Designing a nanobody against a Photobacterium DUF2218 protein

The target is a DUF2218 domain-containing protein from Photobacterium, possibly a single domain of it.

Target sequence: MAKVHISQLHHTFQRALTDMVAGEAIEARTFKKDRGIVVLKQDVDYFIFKQFGFDNKTLTFDSVGLLKQLKKAIAKEFPRSNMAWIVHFEGVTLIETLSADHSPQPSLF

Starting nanobody: QLQLVESGGGLVQAGGSMRLSCAASRNIRDYRVGWHRQAPGKQRELVAKITSEGTYYADSVKGRFTISRDNTKNTVYLQMNSLKVEDTAVYYCAASSDDDPYLYWGQGTQVTVSS

Computed backbone of the complex, before any changes:
């Protein structure tokens, strides 16, 4: 788990999308960890997106659509945040199997 | 809301050909449209994609599959040639656009390749 300044959060996701392989996920949460965004790469250009907090939704996107949605979701869930907690996961087949609803301590892997 | 309906699946012998169709409920000229497939027990994978900038093919189907678009019929096609048993899967059409970035899915069509 690492901290990222909110002004860099979209760019952090953008870089992650280019580097992810199938089964990898990235989660961003507010300081209180009560709101956030999870992205799971299912396959080439096929992502599952989960938003929780002010809005609660699970949707699928290609990479172009996902980057647009992330901009909106960051604005919605992190409106007064300075920093976000970032967690990386590997070997994920279903987004619901992540233990991310109360994100654990930062993980280096 | 964009609706997608796949058709053209069925049973075919290895080495055969088949054409899948993805009919859209409205004009899809500006949509990125892809064919995905899911074999039993496997994750869904992208097979072919058509955008305004060109086409993409998975390595496993290059040279055998061709994606194309007929804007007069709001339909995207997947021509599948030299079919192999490992091409057996449910094939799904998926589409999104810049104005509607959500990825819409059809219900799928079964393709079964017998030896």
């Amino acid at each position: 788990m690492a901290k990222v300044h909110i002004s860099q959060l979209h760019h952090t996701f953008q870089r992650a999308l280019t580097d992810m392989v199938a089964g990898e996920a990235i989660e961003a949460r507010t300081f209180k960890k009560d709101r956030g965004i999870v992205v799971l790469k299912q396959d080439v250009d096929y992502f599952i997106f989960k938003q929780f907090g002010f809005d609660n939704k699970t949707l699928t996107f290609d990479s172009v659509g996902l980057l647009k949605q992330l901009k909106k979701a960051i604005a919605k869930e992190f409106p007064r945040s300075n920093m976000a907690w970032i967690v990386h996961f590997e070997g994920v087949t279903l987004i619901e199997t992540l233990s991310a609803d109360h994100s654990p301590q930062p993980s280096l892997f | 809301q964009l609706q997608l309906v796949e058709s053209g699946g069925g049973l075919v012998q290895a080495g055969g050909s088949m054409r899948l169709s993805c009919a859209a409920s409205r004009n899809i000229r500006d949509y990125r449209v892809g064919w995905h497939r899911q074999a039993p027990g496997k994750q869904r994978e992208l097979v072919a994609k058509i955008t305004s900038e060109g086409t993409y093919y998975a390595d496993s189907v290059k040279g055998r599959f061709t994606i194309s678009r007929d804007n007069t019929k709001n339909t995207v096609y997947l021509q599948m040639n030299s079919l192999k048993v490992e091409d057996t899967a449910v094939y799904y059409c998926a589409a999104s656009s810049d104005d509607d970035p959500y990825l819409y899915w059809g219900q799928g069509t079964q393709v079964t390749v017998s030896s």

The site centres on the target's strand residues Tyr46 and Leu59 to Asp62, with Val64, Gly65 and Lys68 in an adjoining helix and Asp43, Val44 and Asp45 nearby. Residues are numbered sequentially along each chain, not by an antibody scheme.

All structures and binding effects here are computed predictions, and none has been measured. Each mutant carries changes to the binder and is compared with the template, the best design so far, which is initially the starting nanobody.

1. Problem: Would changing serine 52 to glutamate and tyrosine 102 to proline be a gain or a loss for predicted binding? Solution: A large predicted loss, so the template stays. Ser52 in CDR2 has no lasting contact, while Tyr102 in CDR3 rests on the target's Leu59. The mutant cannot be placed reliably on the target. Proline may distort CDR3, though its effect is not separated from the glutamate's.

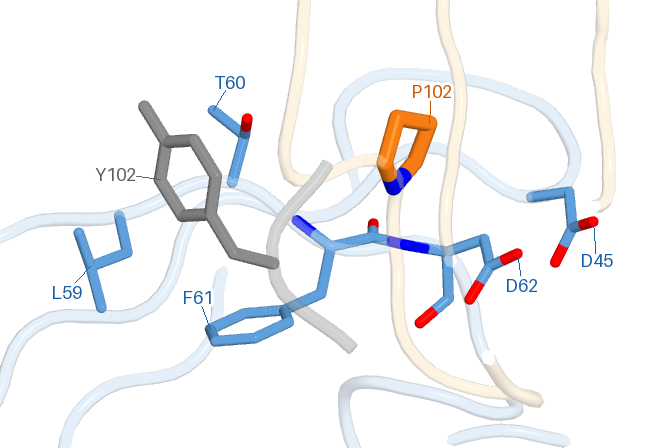
Tyrosine 102 to proline, overlaid on the template's pose, with the old side chain gray, the new one orange and target residues, including Leu59 to Asp62, blue. In every panel, a dashed line is a polar contact in that particular model; only those that persist from model to model count as bonds in the text.

2. Problem: Imagine the template with only tyrosine 56 to aspartate and serine 96 to aspartate. How would its predicted affinity compare? Solution: It is computed to be much lower, and neither change is kept. Tyr56 in CDR2 grazes the target's Val44, and Ser96 in CDR3 hydrogen-bonds to the target's Asp62. No dependable complex emerges, plausibly because the new negative charges face an already acidic surface.

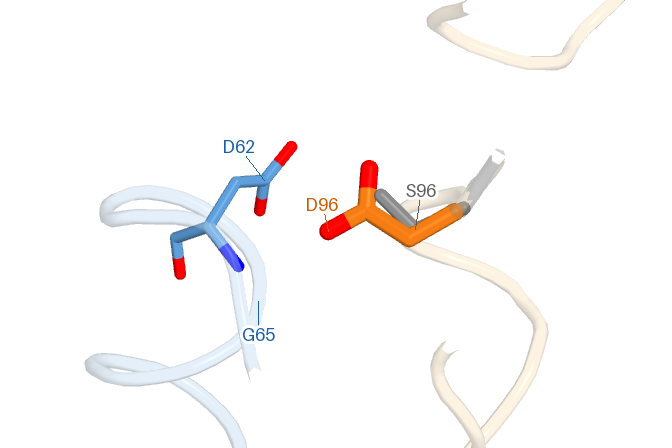
Serine 96 to aspartate, overlaid on the template's pose, with target Asp62 and Gly65.

3. Problem: Does the mutant with arginine 32 to tyrosine and proline 101 to leucine gain or lose predicted affinity? Solution: It is predicted to lose a great deal and is set aside. Arg32 in CDR1 forms a salt bridge with target Asp62 and leans on target Val64, while Pro101 in CDR3 sits against target Gly65. Tyrosine cannot supply that charge pairing, but the mutant's own contacts are too uncertain to read.

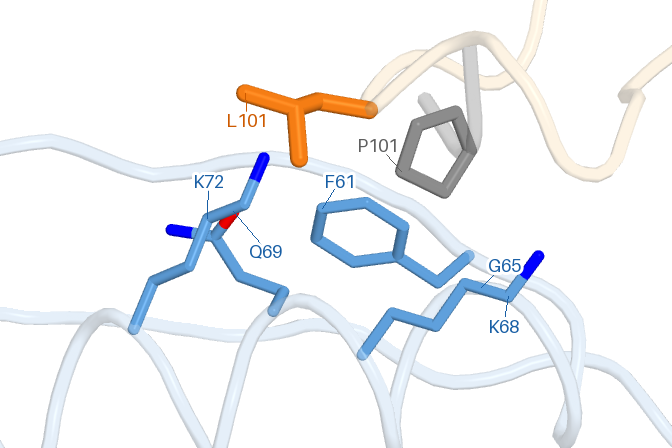
Proline 101 to leucine, with target Phe61, Gly65 and Lys68.

4. Problem: How do lysine 49 to tyrosine and proline 101 to asparagine alter modelled binding? Solution: They erode it severely in the model, and the template stands. Lys49 in CDR2 forms salt bridges with the target's Asp45 and Asp62. Removing its charge, or disturbing Pro101's fit against the target helix, could explain why no convincing binding position is found.

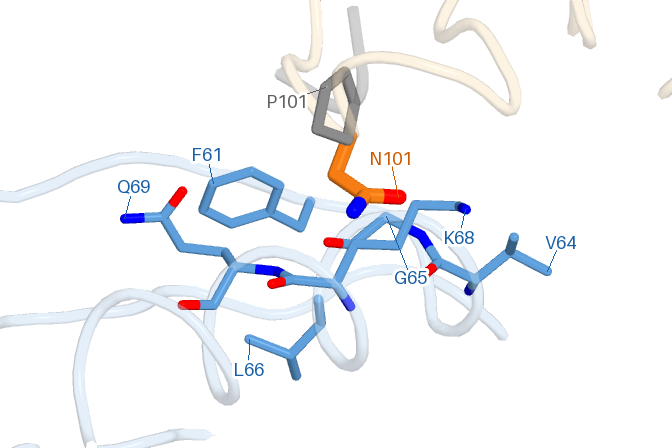
Proline 101 to asparagine, overlaid on the template's pose, with target Phe61, Val64 and Gly65.

5. Problem: Which way does predicted binding move with arginine 32 to glycine and tyrosine 56 to phenylalanine? Solution: The prediction moves sharply downward, and the mutant is dropped. Its placement is uncertain. Phenylalanine only removes a hydroxyl from a marginal contact, whereas glycine removes the whole side chain that meets target Asp62 and Val64. Position 32 is the likelier cause, although the pair cannot prove it.

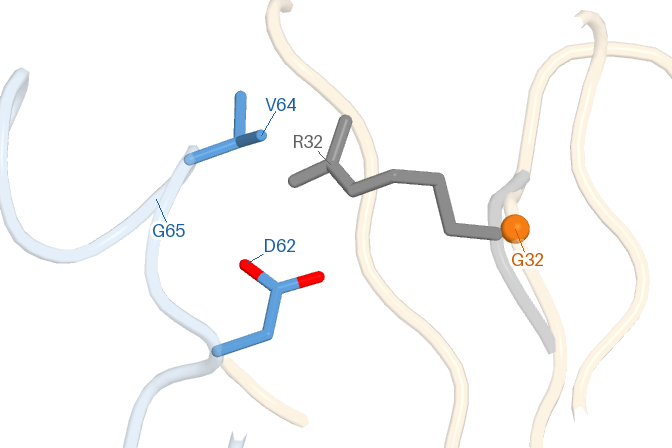
Arginine 32 to glycine, overlaid on the template's pose, with target Asp62, Val64 and Gly65.

6. Problem: Do aspartate 98 to tyrosine and proline 101 to lysine hurt predicted binding? Solution: Yes, they are expected to hurt it badly, so the template remains. In CDR3, Asp98 lies against the target's Lys68 and Pro101 against its Gly65. The mutant has no trustworthy fit. Losing an acid and adding a base near a target lysine may make the loop a poor electrostatic match.

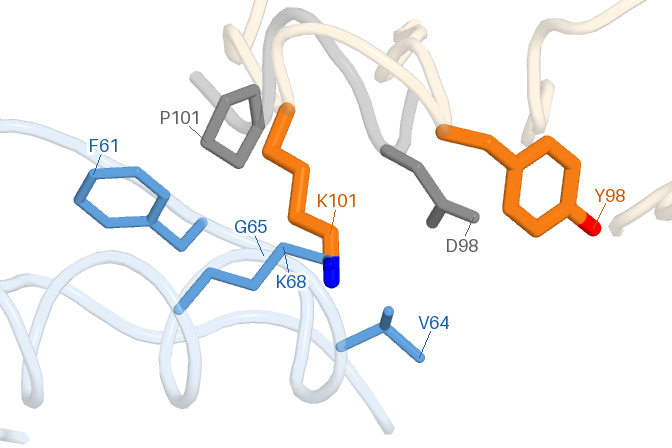
Proline 101 to lysine and aspartate 98 to tyrosine, overlaid on the template's pose, with target Gly65 and Lys68.

7. Problem: Would arginine 32 to lysine with lysine 49 to proline be a gain or a loss for computed binding? Solution: A large computed loss, and both are discarded. Both original residues pair with target Asp62, and Lys49 also reaches target Asp45. Position 32 stays positive, but proline removes the charge at 49 and may disrupt its strand. With no reliable complex, whether lysine could replace Arg32 remains open.

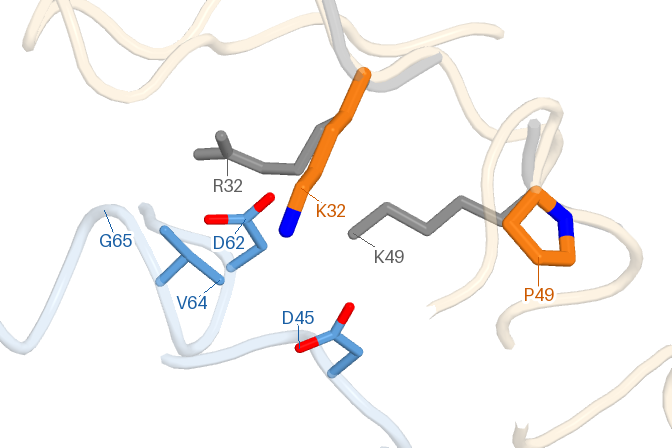
Arginine 32 to lysine and lysine 49 to proline, overlaid on the template's pose, with target Asp45 and Asp62.

8. Problem: Picture a mutant differing from the template by tyrosine 102 to glycine and leucine 103 to arginine. How would its predicted affinity compare? Solution: It is predicted to be far lower, so the template holds. Leu103 pairs its backbone with target Thr60 and nestles against that residue and target Phe61. Arginine probably suits this snug spot poorly, and glycine removes the side chain covering target Leu59. The mutant's position is unresolved.

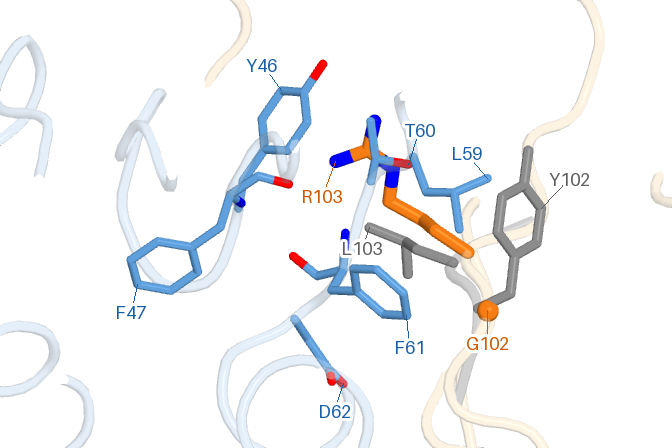
Leucine 103 to arginine and tyrosine 102 to glycine, overlaid on the template's pose, with target Tyr46 and Leu59 to Asp62.

9. Problem: Does the binder gain or lose predicted affinity with arginine 32 to isoleucine and leucine 103 to histidine? Solution: It loses heavily in the prediction, and neither change carries forward. Isoleucine cannot keep the salt bridge to target Asp62, and histidine puts a polar ring where leucine meets target Phe61. Either could account for the lack of a credible complex.

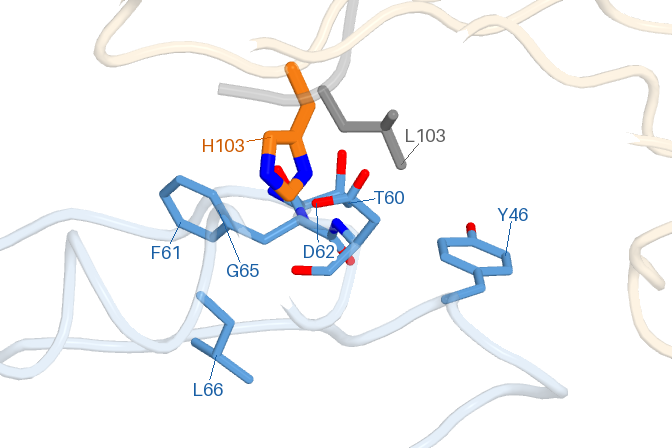
Leucine 103 to histidine, overlaid on the template's pose, with target Tyr46, Thr60 and Phe61.

10. Problem: Briefly, what do aspartate 98 to phenylalanine and leucine 103 to valine do to modelled binding? Solution: They greatly weaken it in the model, and the template is retained. The new contacts cannot be established. Phenylalanine replaces the acid beside target Lys68 with a bulky ring, while valine, though still hydrophobic, may be too short to match leucine's fit on target Thr60 and Phe61.

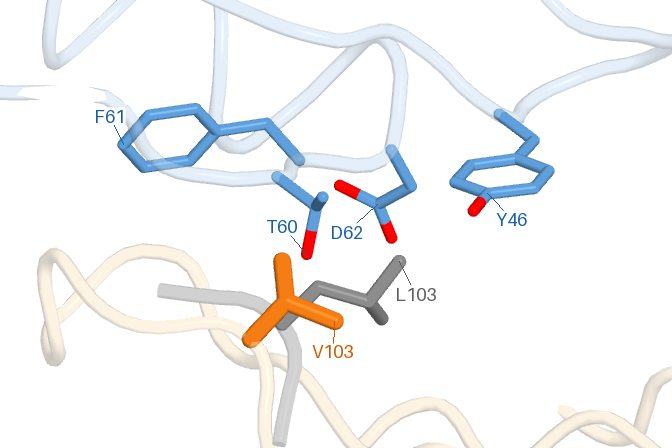
Leucine 103 to valine, overlaid on the template's pose, with target Tyr46, Thr60 and Phe61.

11. Problem: In which direction do tyrosine 56 to isoleucine and aspartate 98 to alanine move predicted binding? Solution: The prediction moves downward, so the template stays. Ile56 loses tyrosine's faint touch on target Val44. Where Asp98 lies against target Lys68, Ala98 makes a backbone hydrogen bond to it. A small residue apparently lets the loop stay seated, but the missing charge or the missing ring may carry a cost.

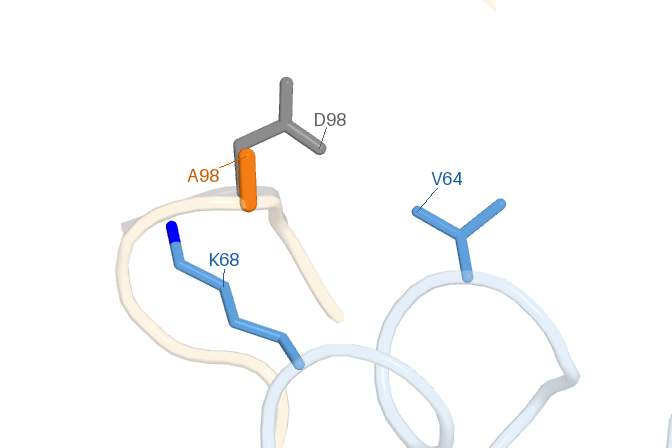
Aspartate 98 to alanine, with target Val64 and Lys68.

12. Problem: Does arginine 32 to valine with proline 101 to tryptophan hurt predicted binding? Solution: Yes, the predicted harm is large, and the mutant is rejected. Valine offers target Asp62 no charge partner, and tryptophan may crowd the helix where compact proline meets target Gly65. These remain inferences, since the mutant settles into no clear arrangement with the target.

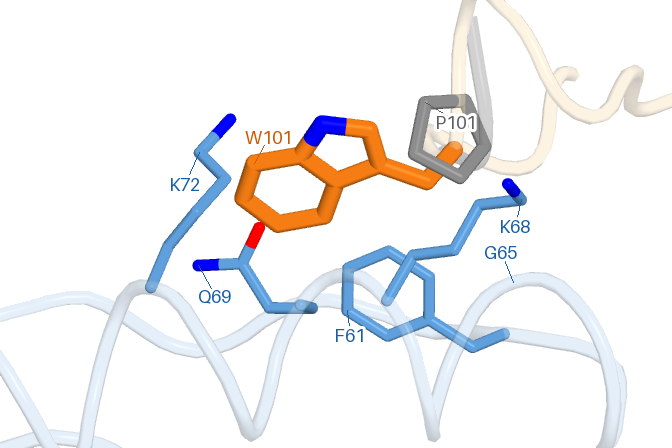
Proline 101 to tryptophan, overlaid on the template's pose, with target Phe61, Gly65 and Lys68.

13. Problem: Are arginine 32 to threonine and aspartate 98 to tryptophan a gain or a loss for expected binding? Solution: A large loss is expected, leaving the template as it is. Arg32 and Asp98 each face an opposite charge, the target's Asp62 and Lys68 respectively. Both replacements are neutral, which may be why the model cannot seat this mutant with confidence.

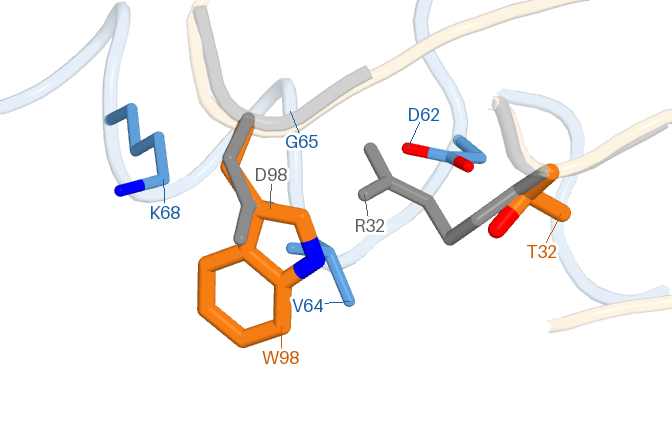
Aspartate 98 to tryptophan and arginine 32 to threonine, overlaid on the template's pose, with target Asp62 and Lys68.

14. Problem: Suppose the only changes are arginine 32 to asparagine and lysine 49 to valine. How would predicted affinity compare with the template's? Solution: It is computed to be far lower, and the pair is dropped. The mutant lacks the positive side chains that pair with target Asp62 and Asp45, and its binding position is undetermined. Leaving those acids without partners is a likely reason.

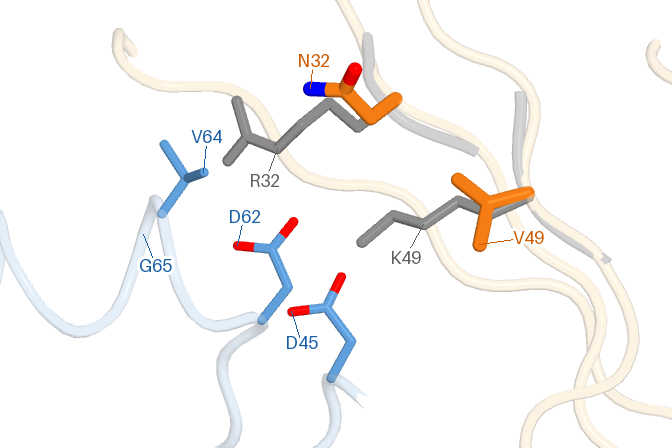
Arginine 32 to asparagine and lysine 49 to valine, overlaid on the template's pose, with target Asp45 and Asp62.

15. Problem: Does the mutant with serine 96 to tyrosine and proline 101 to serine gain or lose predicted affinity? Solution: Predicted affinity falls steeply, and the template is kept. Tyrosine may be too large to reproduce Ser96's hydrogen bond to target Asp62, and serine lacks the rigid ring that Pro101 sets against target Gly65. The modelled complex is too doubtful to check either idea.

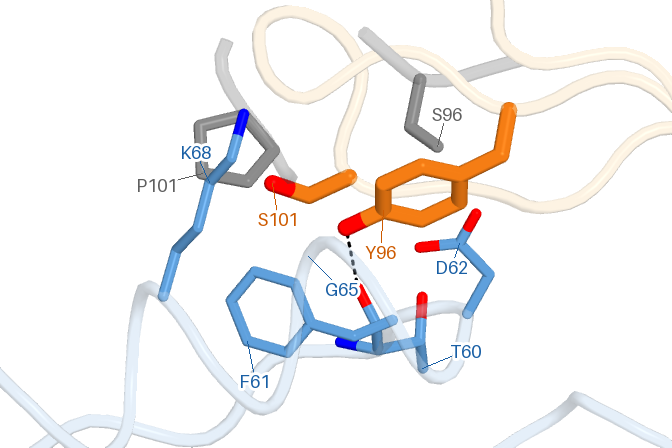
Serine 96 to tyrosine and proline 101 to serine, with target Phe61, Asp62 and Gly65.

16. Problem: In short, how do arginine 29 to glycine and threonine 55 to glutamate affect modelled binding? Solution: They boost it in the model, and this mutant becomes the template. Neither position 29 in CDR1 nor 55 in CDR2 touches the target consistently, before or after. Leu103 even loses a hydrogen bond to target Thr60, although their backbone-to-backbone bond persists. The contacts do not explain the gain.

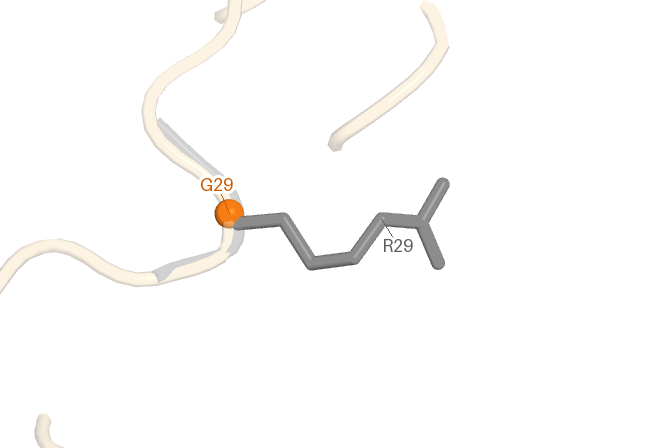
Arginine 29 to glycine, with no target residue near enough to be drawn.

17. Problem: Which way does predicted binding go with tyrosine 31 to serine and tyrosine 102 to glutamate? Solution: The prediction moves sharply upward, and both changes join the template. Position 31 in CDR1 has no lasting contact either way, and Glu102 rests on target Leu59 and Phe61 as Tyr102 does in the preceding template. Elsewhere, Arg32 adds close packing against target Asp62, and Asp98 gains a salt bridge with target Lys68. The loops may settle more favorably, but neither change can be credited alone.

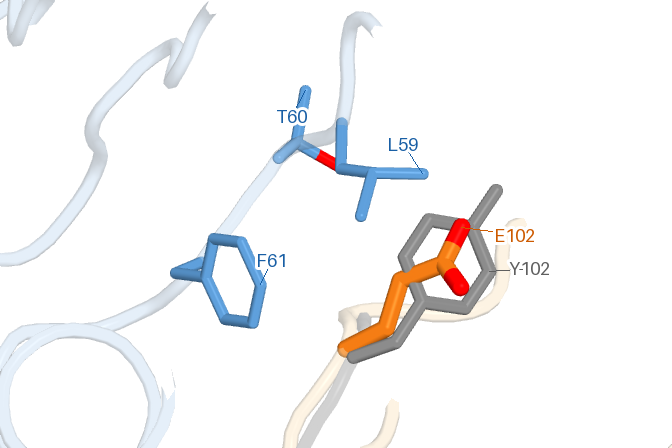
Tyrosine 102 to glutamate, with target Leu59, Thr60 and Phe61.

18. Problem: Do arginine 32 to tryptophan and proline 101 to leucine hurt predicted binding? Solution: Yes, the predicted damage is severe, and neither is adopted. In this template Arg32 pairs with target Asp62 and touches target Val64, while Pro101 fits against target Phe61 and Gly65. The mutant yields no dependable complex, suggesting that hydrophobic bulk is a poor substitute for that charge and shape.

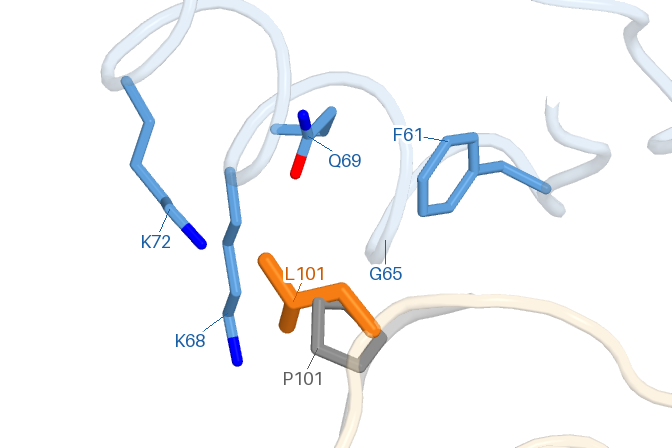
Proline 101 to leucine, with target Phe61, Gly65 and Lys68.

The best design overall is mutant 17, predicted to bind far better than the starting nanobody. It carries arginine 29 to glycine, tyrosine 31 to serine, threonine 55 to glutamate and tyrosine 102 to glutamate.

Final sequence: QLQLVESGGGLVQAGGSMRLSCAASRNIGDSRVGWHRQAPGKQRELVAKITSEGEYYADSVKGRFTISRDNTKNTVYLQMNSLKVEDTAVYYCAASSDDDPELYWGQGTQVTVSS

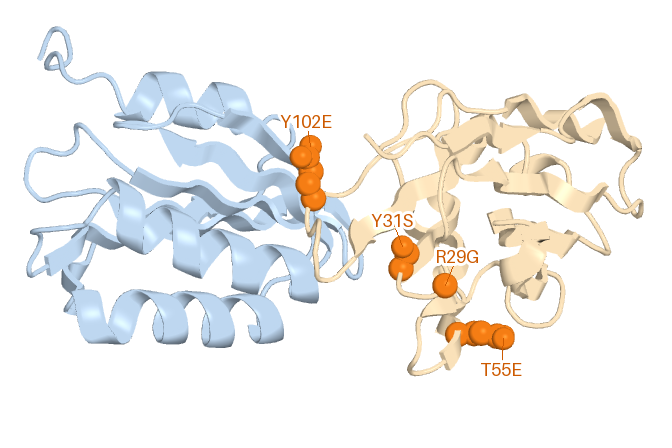
The whole final complex, with the target pale blue, the binder pale orange and side chains that differ from the start as orange spheres.

The predictions favor a binder that answers this target's charges. Positive Arg32 and Lys49 and small, polar Ser96 surround target Asp62, Lys49 also serves target Asp45, and acidic Asp98 meets target Lys68. They also favor a close-fitting CDR3, with compact Pro101 against the target helix and hydrophobic Leu103 on target Tyr46 and Phe61, its backbone paired with target Thr60. The binder's framework residues His36, Arg44 and Trp105, never varied, also rest on target Tyr46, and its Leu46 and Tyr56 cover target Val44.

The predicted gains come from changes at binder positions 29, 31 and 55, which lack steady contacts, and at 102, where glutamate preserves the packing. The predictions disfavor neutralizing 32 or 49, putting an acid or a large ring at 96, adding aromatic bulk at 98, replacing Pro101 or Leu103, and placing proline or glycine at 102. Because every mutant pairs two changes, each of these single-position preferences remains an inference.